Engineer: The target is a DUF91 domain-containing protein from Dyadobacter.

Target sequence: MSENCNPFDEAKFEICQEYADRRSIVSVKDERAKSEYIIDNTKRNLIVKLRVDNCLIKGSDKRKCDFLILDCSDKIAYFIELKGGDLGGATDQIISTVHMLAPRLKNFQFCCRIIQTQTNRTTQPKYIDKINSFLKEKHKINSQFKAANLIRIKSRQYTESI

Starting minibinder: HTEEEDEFMFSLNVAQMHLLVIQIPDLAEKMARDGATDADRRRYASLQAAFLEVGEKLGLGPEAKEILEDIEKDFQ

Predicted complex (target, then binder):
Amino acid sequence: MSENCNPFDEAKFEICQEYADRRSIVSVKDERAKSEYIIDNTKRNLIVKLRVDNCLIKGSDKRKCDFLILDCSDKIAYFIELKGGDLGGATDQIISTVHMLAPRLKNFQFCCRIIQTQTNRTTQPKYIDKINSFLKEKHKINSQFKAANLIRIKSRQYTESI
Amino acid sequence: HTEEEDEFMFSLNVAQMHLLVIQIPDLAEKMARDGATDADRRRYASLQAAFLEVGEKLGLGPEAKEILEDIEKDFQ
């Protein structure tokens, strides 16, 4: 049976864990309802939801994403940015968060999710496709390798099943 | 290094490469559209260097260089 995999076990971080359970619907939402990311937890994996912004990482001078979701069963860490301004800013926030938190997440694969609710300033997908092709050829990595899976979502709500 | 640490470092490097390949064209497009500031130019160079570095860590040095060249051509 999977145990709570939250590696942020200092007392000061206790408030950062919103929950740790096997709920069927995992929801991460901007309080102002600008965007929402949903995991349909059909496998009933043990999920830990952690607030990163102004909790795991403090200071207005530090770039950070909004939430960290841990799938303790499949060992996947989801870095979630819901309200990033431009795409460059959102990716900076995730990169900075990954670097700061990664030392505690060594047994996890990483997934990054950027939710944009408005008109996009779209990066051409051809470059991502080229990287994925090169990785597949060099390392036999396919599209189900979640550590590299970055999804940019151009809707107010996005749901994926696990 | 353990097997878990090796898988972790690979996962981190792949995530980093993906995130950088989104940032670089986005900044190039902004610079082409709005004009490049000195800060934009410094950031662009820094992102290119980081992309080449992570590409080398993944054994994709020549491929990373090819992608950067493609981006330069696409946003000249």

Analyst: All structures here are models, and every effect on binding is an estimate that no experiment has tested.

Engineer: What does Q23A/D26N do in the binder's first helix?

Analyst: Computed binding holds level, so the starting design remains the template. Ala23 touches the target's Thr91, as the glutamine did. Asn26 settles against the target's Leu87 and Arg121, which the aspartate only grazed, but the binder shifts and its Ile67 leaves the target's Tyr127. Gains and losses may cancel.

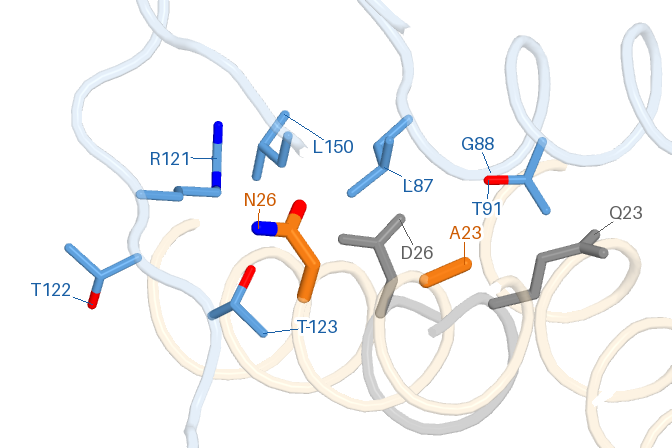
Q23A/D26N near the target's Leu87, Thr91 and Arg121, with old side chains gray, new ones orange and target residues blue. Only one of the repeated predictions is pictured each time, with dashes for its possible hydrogen bonds; a bond that most other predictions lack is treated as absent in the text.

Engineer: And D26H alone?

Analyst: The predicted effect is neutral, and the template stays. His26 rests on the target's Leu87 and hydrogen-bonds to its Gly88 backbone, while the binder's Val21 loses the target's Ile128. Closer contact at position 26 seems to buy little.

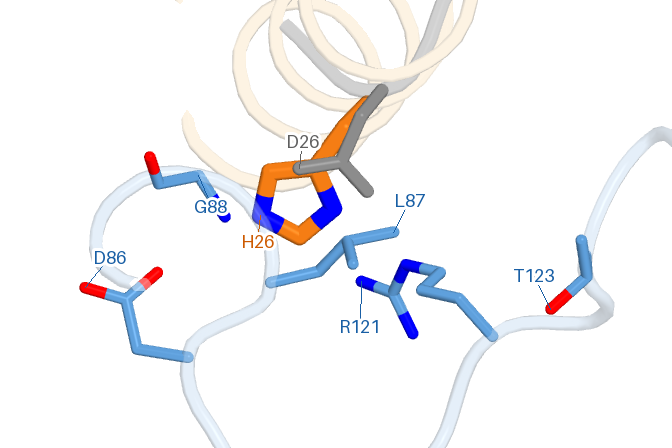
D26H beside the target's Leu87, Gly88 and Arg121.

Engineer: How does Q16I fare, in the same helix?

Analyst: It is computed to be favorable and becomes the template. Gln16 hardly reached the target's Ile95 and His99, whereas Ile16 packs against His99. The binder's Gln23 also gains a hydrogen bond to the target's Asp92. A branched hydrocarbon probably covers this helical surface better than a flexible amide.

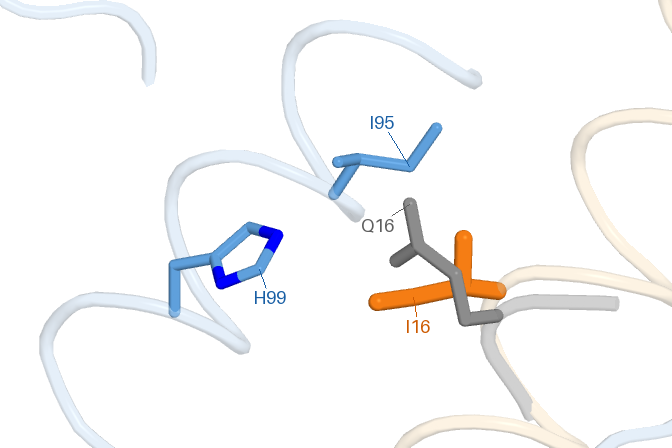
Q16I with the target's Ile95 and His99.

Engineer: What about H18F/L60R, in the first and third helices?

Analyst: The pair ties by the score and is not kept. Phe18 gives up histidine's hydrogen bonds to the target's Asn132 and Ala148 backbone but spreads onto its Ile128, Leu135 and Ala147. Arg60 loses the leucine's contact with Leu135 and hydrogen-bonds to the target's Phe134 backbone. These trades may offset each other.

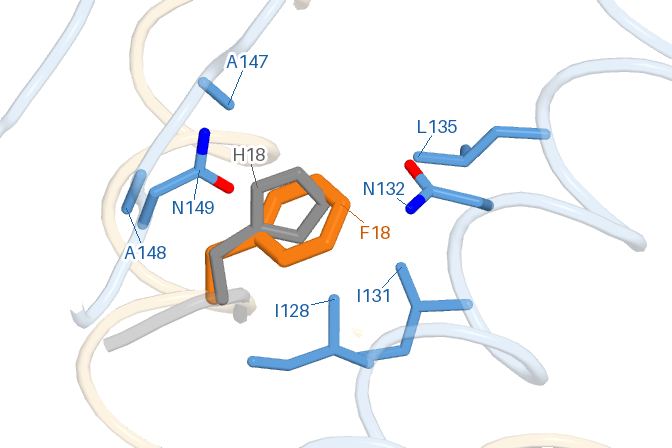
H18F among the target's Ile128, Ile131, Asn132, Leu135 and Ala148.

Engineer: What happens with F8Y/L19G in the first helix?

Analyst: Computed binding goes down sharply, so the template stands. Tyr8 keeps the target's Ala102 and Lys106 but loses its Leu105 and Phe110. Leu19 lay against the target's Thr91, Ile94, Ile95 and Cys112, a patch glycine can hardly touch. Emptying that site and loosening the helix could be costly, though this variant cannot separate the swaps.

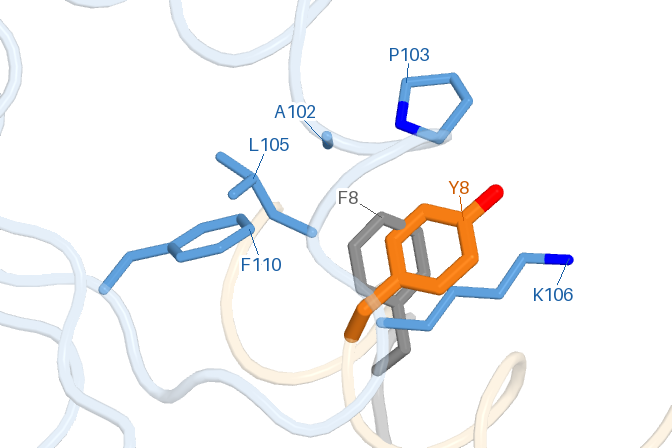
F8Y near the target's Ala102, Leu105, Lys106 and Phe110.

Engineer: Take I22M, further along that helix.

Analyst: Predicted binding is about unchanged, as is the template. Met22 retains isoleucine's contacts with the target's Ile128 and Leu150 but lets go of its Leu87. Another sizable nonpolar side chain apparently serves here.

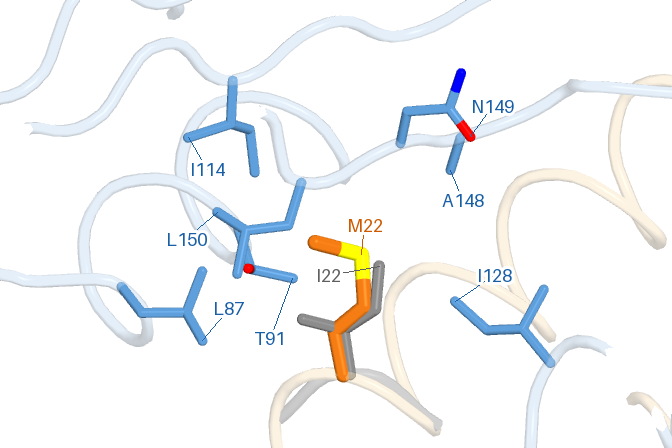
I22M among the target's Leu87, Ile128 and Leu150.

Engineer: What does A15S do?

Analyst: It is computed to be neutral and is left out. Ala15, in the first helix, only brushes the target's Phe110, Ala147 and Ala148, and serine just brushes Phe110. The added hydroxyl finds no evident partner.

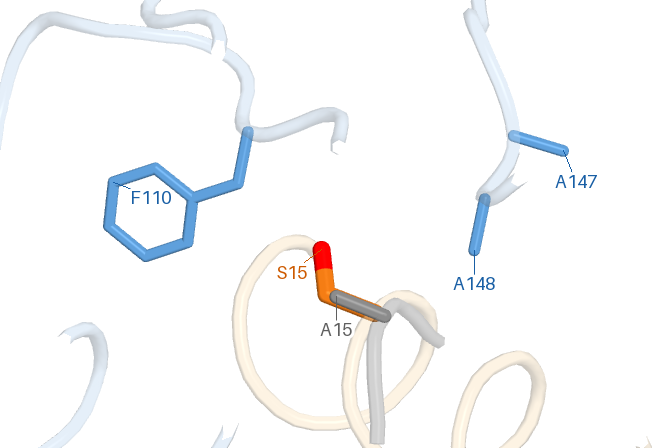
A15S near the target's Phe110, Ala147 and Ala148.

Engineer: And reversing a first-helix charge with E29R?

Analyst: The predicted effect is strongly negative, and the swap is dropped. Glu29 lay against the target's Arg121, while the variant has no reliable placement on the target. Repulsion between the arginines is plausible, but there are no trustworthy new contacts to confirm it.

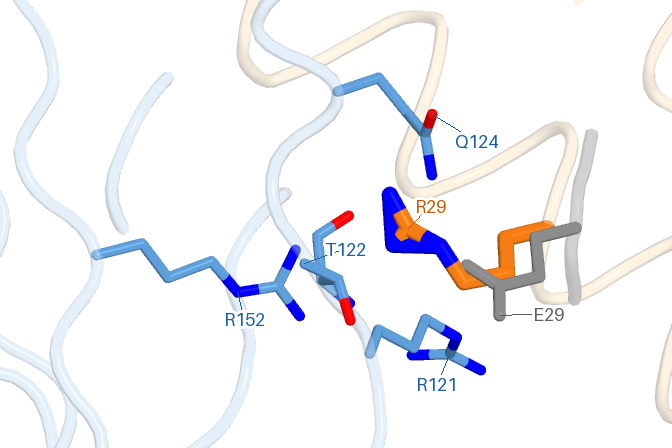
E29R laid onto the earlier design's pose, near the target's Arg121 and Arg152.

Engineer: How does L19H compare?

Analyst: It is inferior by the score, so leucine stays. His19 leaves the target's Ile94, Ile95 and Cys112 for its Leu87. The binder moves, pulling its Phe8 off the target's Ala102, Leu105 and Lys106. A polar ring probably suits leucine's greasy site poorly.

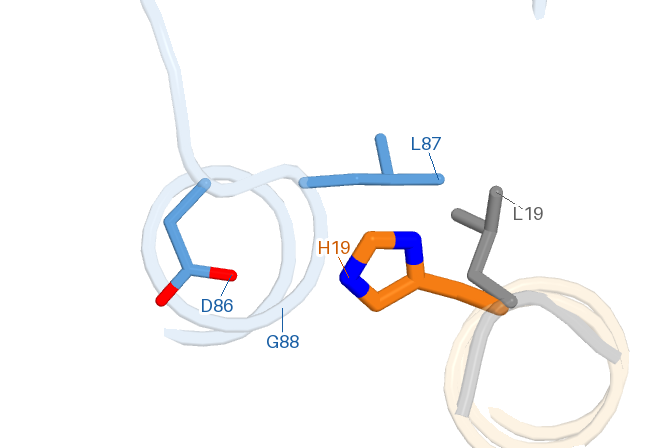
L19H near the target's Asp86, Leu87 and Gly88, with the old binder laid onto the new pose.

Engineer: What about L60I/I67L in the third helix?

Analyst: The pair is computed to be highly unfavorable and is discarded. Leu60 covered the target's Phe134, Leu135 and Lys138, and Ile67 its Tyr127, Lys130, Ile131 and Phe134. The variant cannot be placed with confidence. Both swaps only move a branch point, so shape may matter, but neither can be singled out.

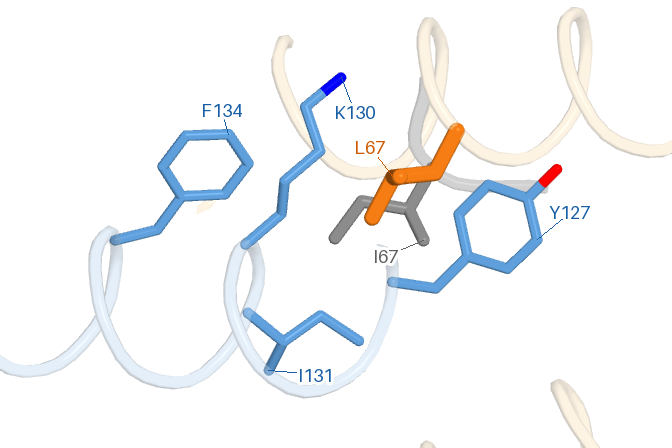
I67L with the target's Tyr127, Lys130, Ile131 and Phe134.

Engineer: What does I22T give?

Analyst: Computed binding goes down, and the template keeps isoleucine. Thr22 loses the target's Leu87 and Leu150 and scarcely meets its Ile128. The binder shifts, again displacing its Phe8. Since methionine is tolerated, this site seems to need more nonpolar bulk than threonine offers.

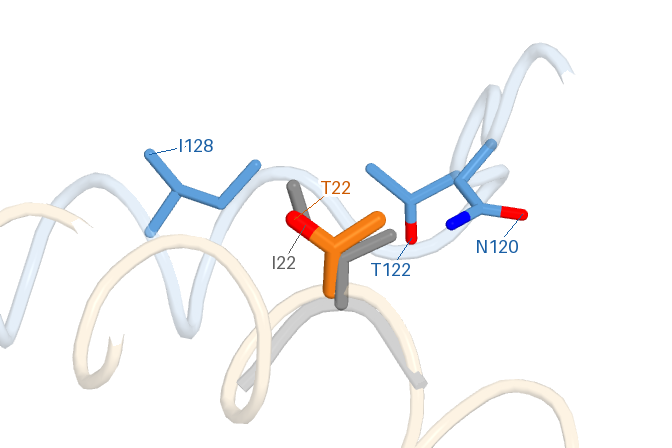
I22T near the target's Thr122 and Ile128, with the old binder laid onto the new pose.

Engineer: And F10V/L19W, both in the first helix?

Analyst: They are far inferior by the score, and neither is kept. Phe10 reached the target's Leu135, His139 and Ile141, but valine only skims Ile141. Trp19 abandons leucine's site for the target's Leu87 and Gly88 as the binder shifts. Valine may be too small and tryptophan too large, though their shares are unknown.

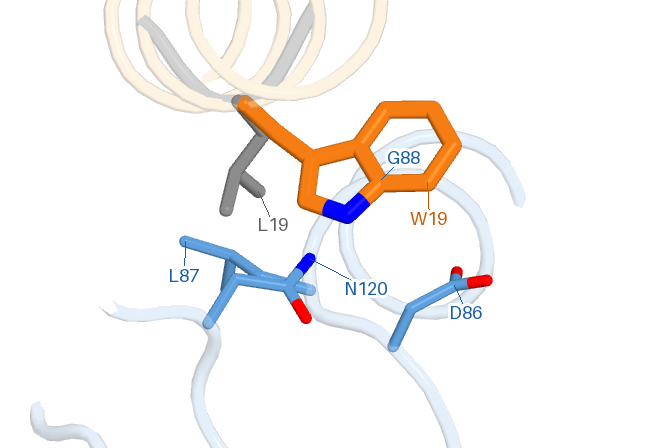
L19W near the target's Leu87 and Gly88, with the old binder laid onto the new pose.

Engineer: What about I67W in the third helix?

Analyst: The predicted effect is negligible, so isoleucine remains. Trp67 keeps the target's Tyr127, Lys130 and Ile131, loses its Phe134 and hydrogen-bonds to the Tyr127 backbone. The binder's His18 and Ile22 each lose some packing. There appears to be room for a big ring, but no net reward.

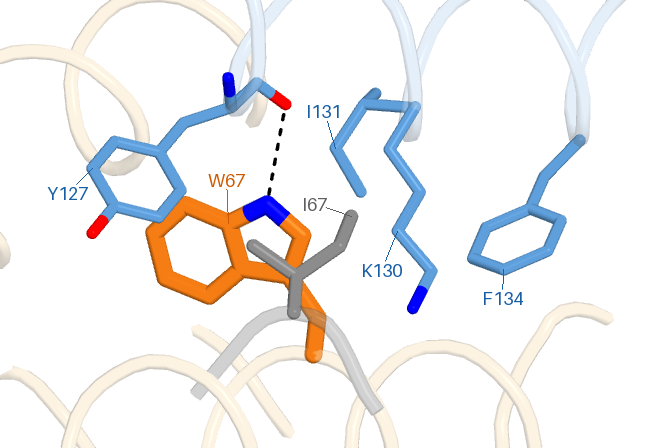
I67W against the target's Tyr127, Lys130, Ile131 and Phe134.

Engineer: How does E5Y do, near the start of the first helix?

Analyst: It is computed to be unfavorable and is set aside. Glu5 had no lasting target contact, and Tyr5 reaches the target's Val98 and Ala102. However, the binder slides, and its Phe8 moves from the target's Ala102, Leu105 and Lys106 toward Val98 and Cys112. The new ring may compete for Phe8's place.

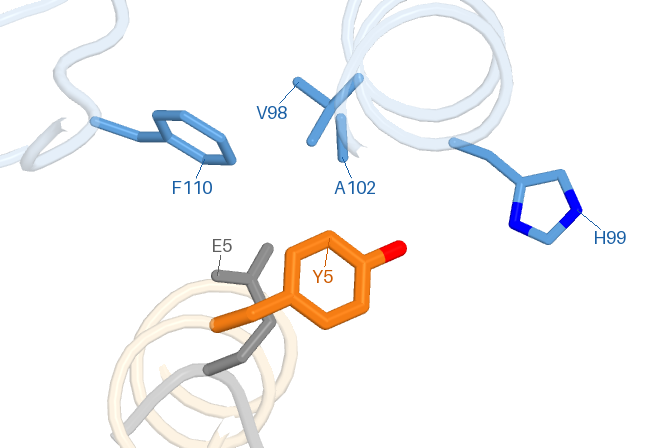
E5Y near the target's Val98 and Ala102, with the old binder laid onto the new pose.

Engineer: What about F8Y by itself?

Analyst: Computed binding goes up, making this the template, with Q16I retained. Tyr8 packs against the target's Ala102, Lys106 and Phe110, as phenylalanine did. A model of this new template also shows Leu105 contact and a hydrogen bond to the Ala102 backbone, which may explain the gain. This points to L19G as the likely liability in the earlier pair.

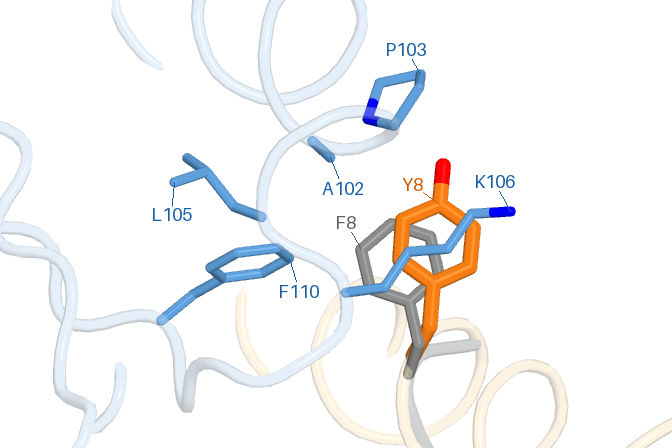
F8Y with the target's Ala102, Leu105, Lys106 and Phe110.

Engineer: And D70E/F75Y in the third helix?

Analyst: The predicted effect is positive, and both join the template. Asp70 formed a salt bridge with the target's Lys130. The longer Glu70 bridges both Lys126 and Lys130 and leans on the target's Tyr127. Tyr75 loses phenylalanine's contact with the target's Thr123 and only grazes its Gln124 and Tyr127. Glutamate's reach is an attractive explanation, but neither swap is tested alone.

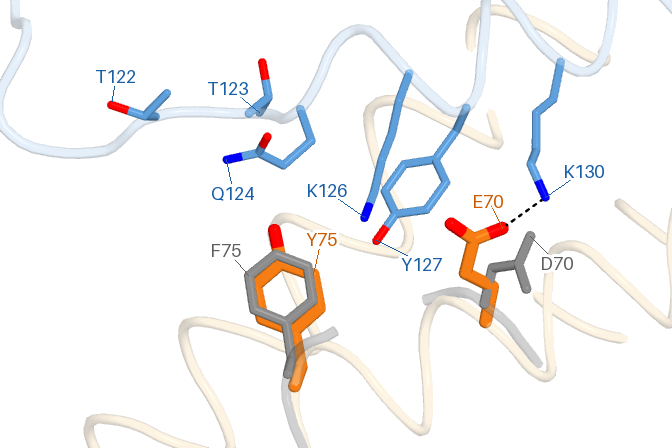
D70E/F75Y near the target's Thr123, Lys126, Tyr127 and Lys130.

Engineer: What does R33D do in the first helix?

Analyst: Computed binding goes down, so arginine stays. Neither side chain holds a steady contact with the target. The binder's Gln23 loses its hydrogen bond to the target's Asp92, and its Ile67 regains the target's Lys130, but the contacts don't really explain the result.

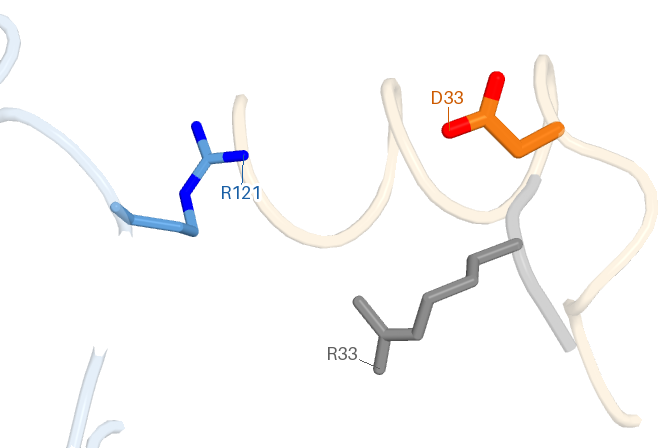
R33D with the target's Arg121.

Engineer: How about Y8E/H18M, in that same helix?

Analyst: The variant is inferior by the score, leaving the template as it is. Glu8 keeps the target's Lys106 and hydrogen-bonds to its Asn107 backbone, but loses its Ala102, Leu105 and Phe110. Met18 keeps much of histidine's packing without the hydrogen bond to the target's Asn132. Either loss could contribute.

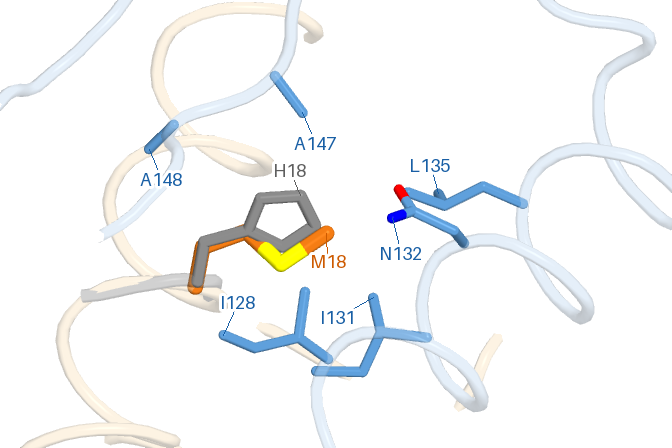
H18M among the target's Ile128, Ile131, Asn132 and Ala148.

Engineer: Which design comes out best?

Analyst: The one carrying F8Y/Q16I/D70E/F75Y. It is far superior to the starting design by the score, and its interface is modeled with confidence.

Final sequence: HTEEEDEYMFSLNVAIMHLLVIQIPDLAEKMARDGATDADRRRYASLQAAFLEVGEKLGLGPEAKEILEEIEKDYQ

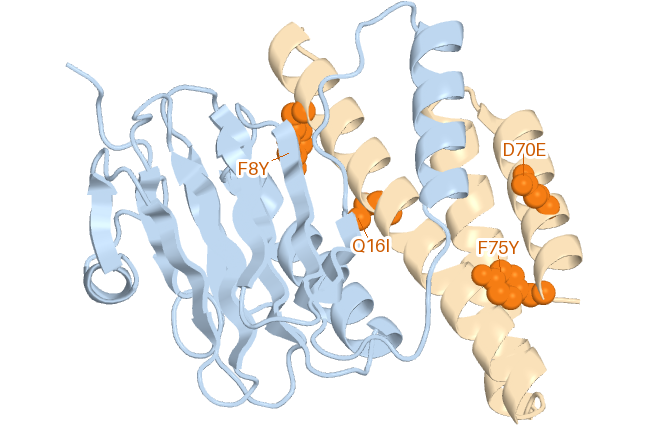
The whole final complex, with the target pale blue, the binder pale orange and side chains that differ from the start as orange spheres.

Engineer: What does this target want from a binder?

Analyst: The predictions favor a largely nonpolar first helix. That means tyrosine at 8 against the target's Ala102 and Phe110, isoleucine at 16 by its Ile95 and His99, leucine at 19 on its Ile94 and Ile95, and isoleucine or methionine at 22 against its Ile128 and Leu150. The binder's Phe10 adds packing, and its His18 and Gln23 supply hydrogen bonds, though both can be replaced in paired swaps at no net predicted cost.

On the third helix, the models favor Leu60 and Ile67 over the target's Phe134, with acidic residues at 66, 70 and 74 facing its Lys126 and Lys130.

They argue against glycine, histidine or tryptophan at 19, threonine at 22, tyrosine at 5, charge reversals at 29 and 33, and the pairs L60I/I67L and Y8E/H18M. Added contacts offer little predicted benefit when they displace the ones already seating the binder.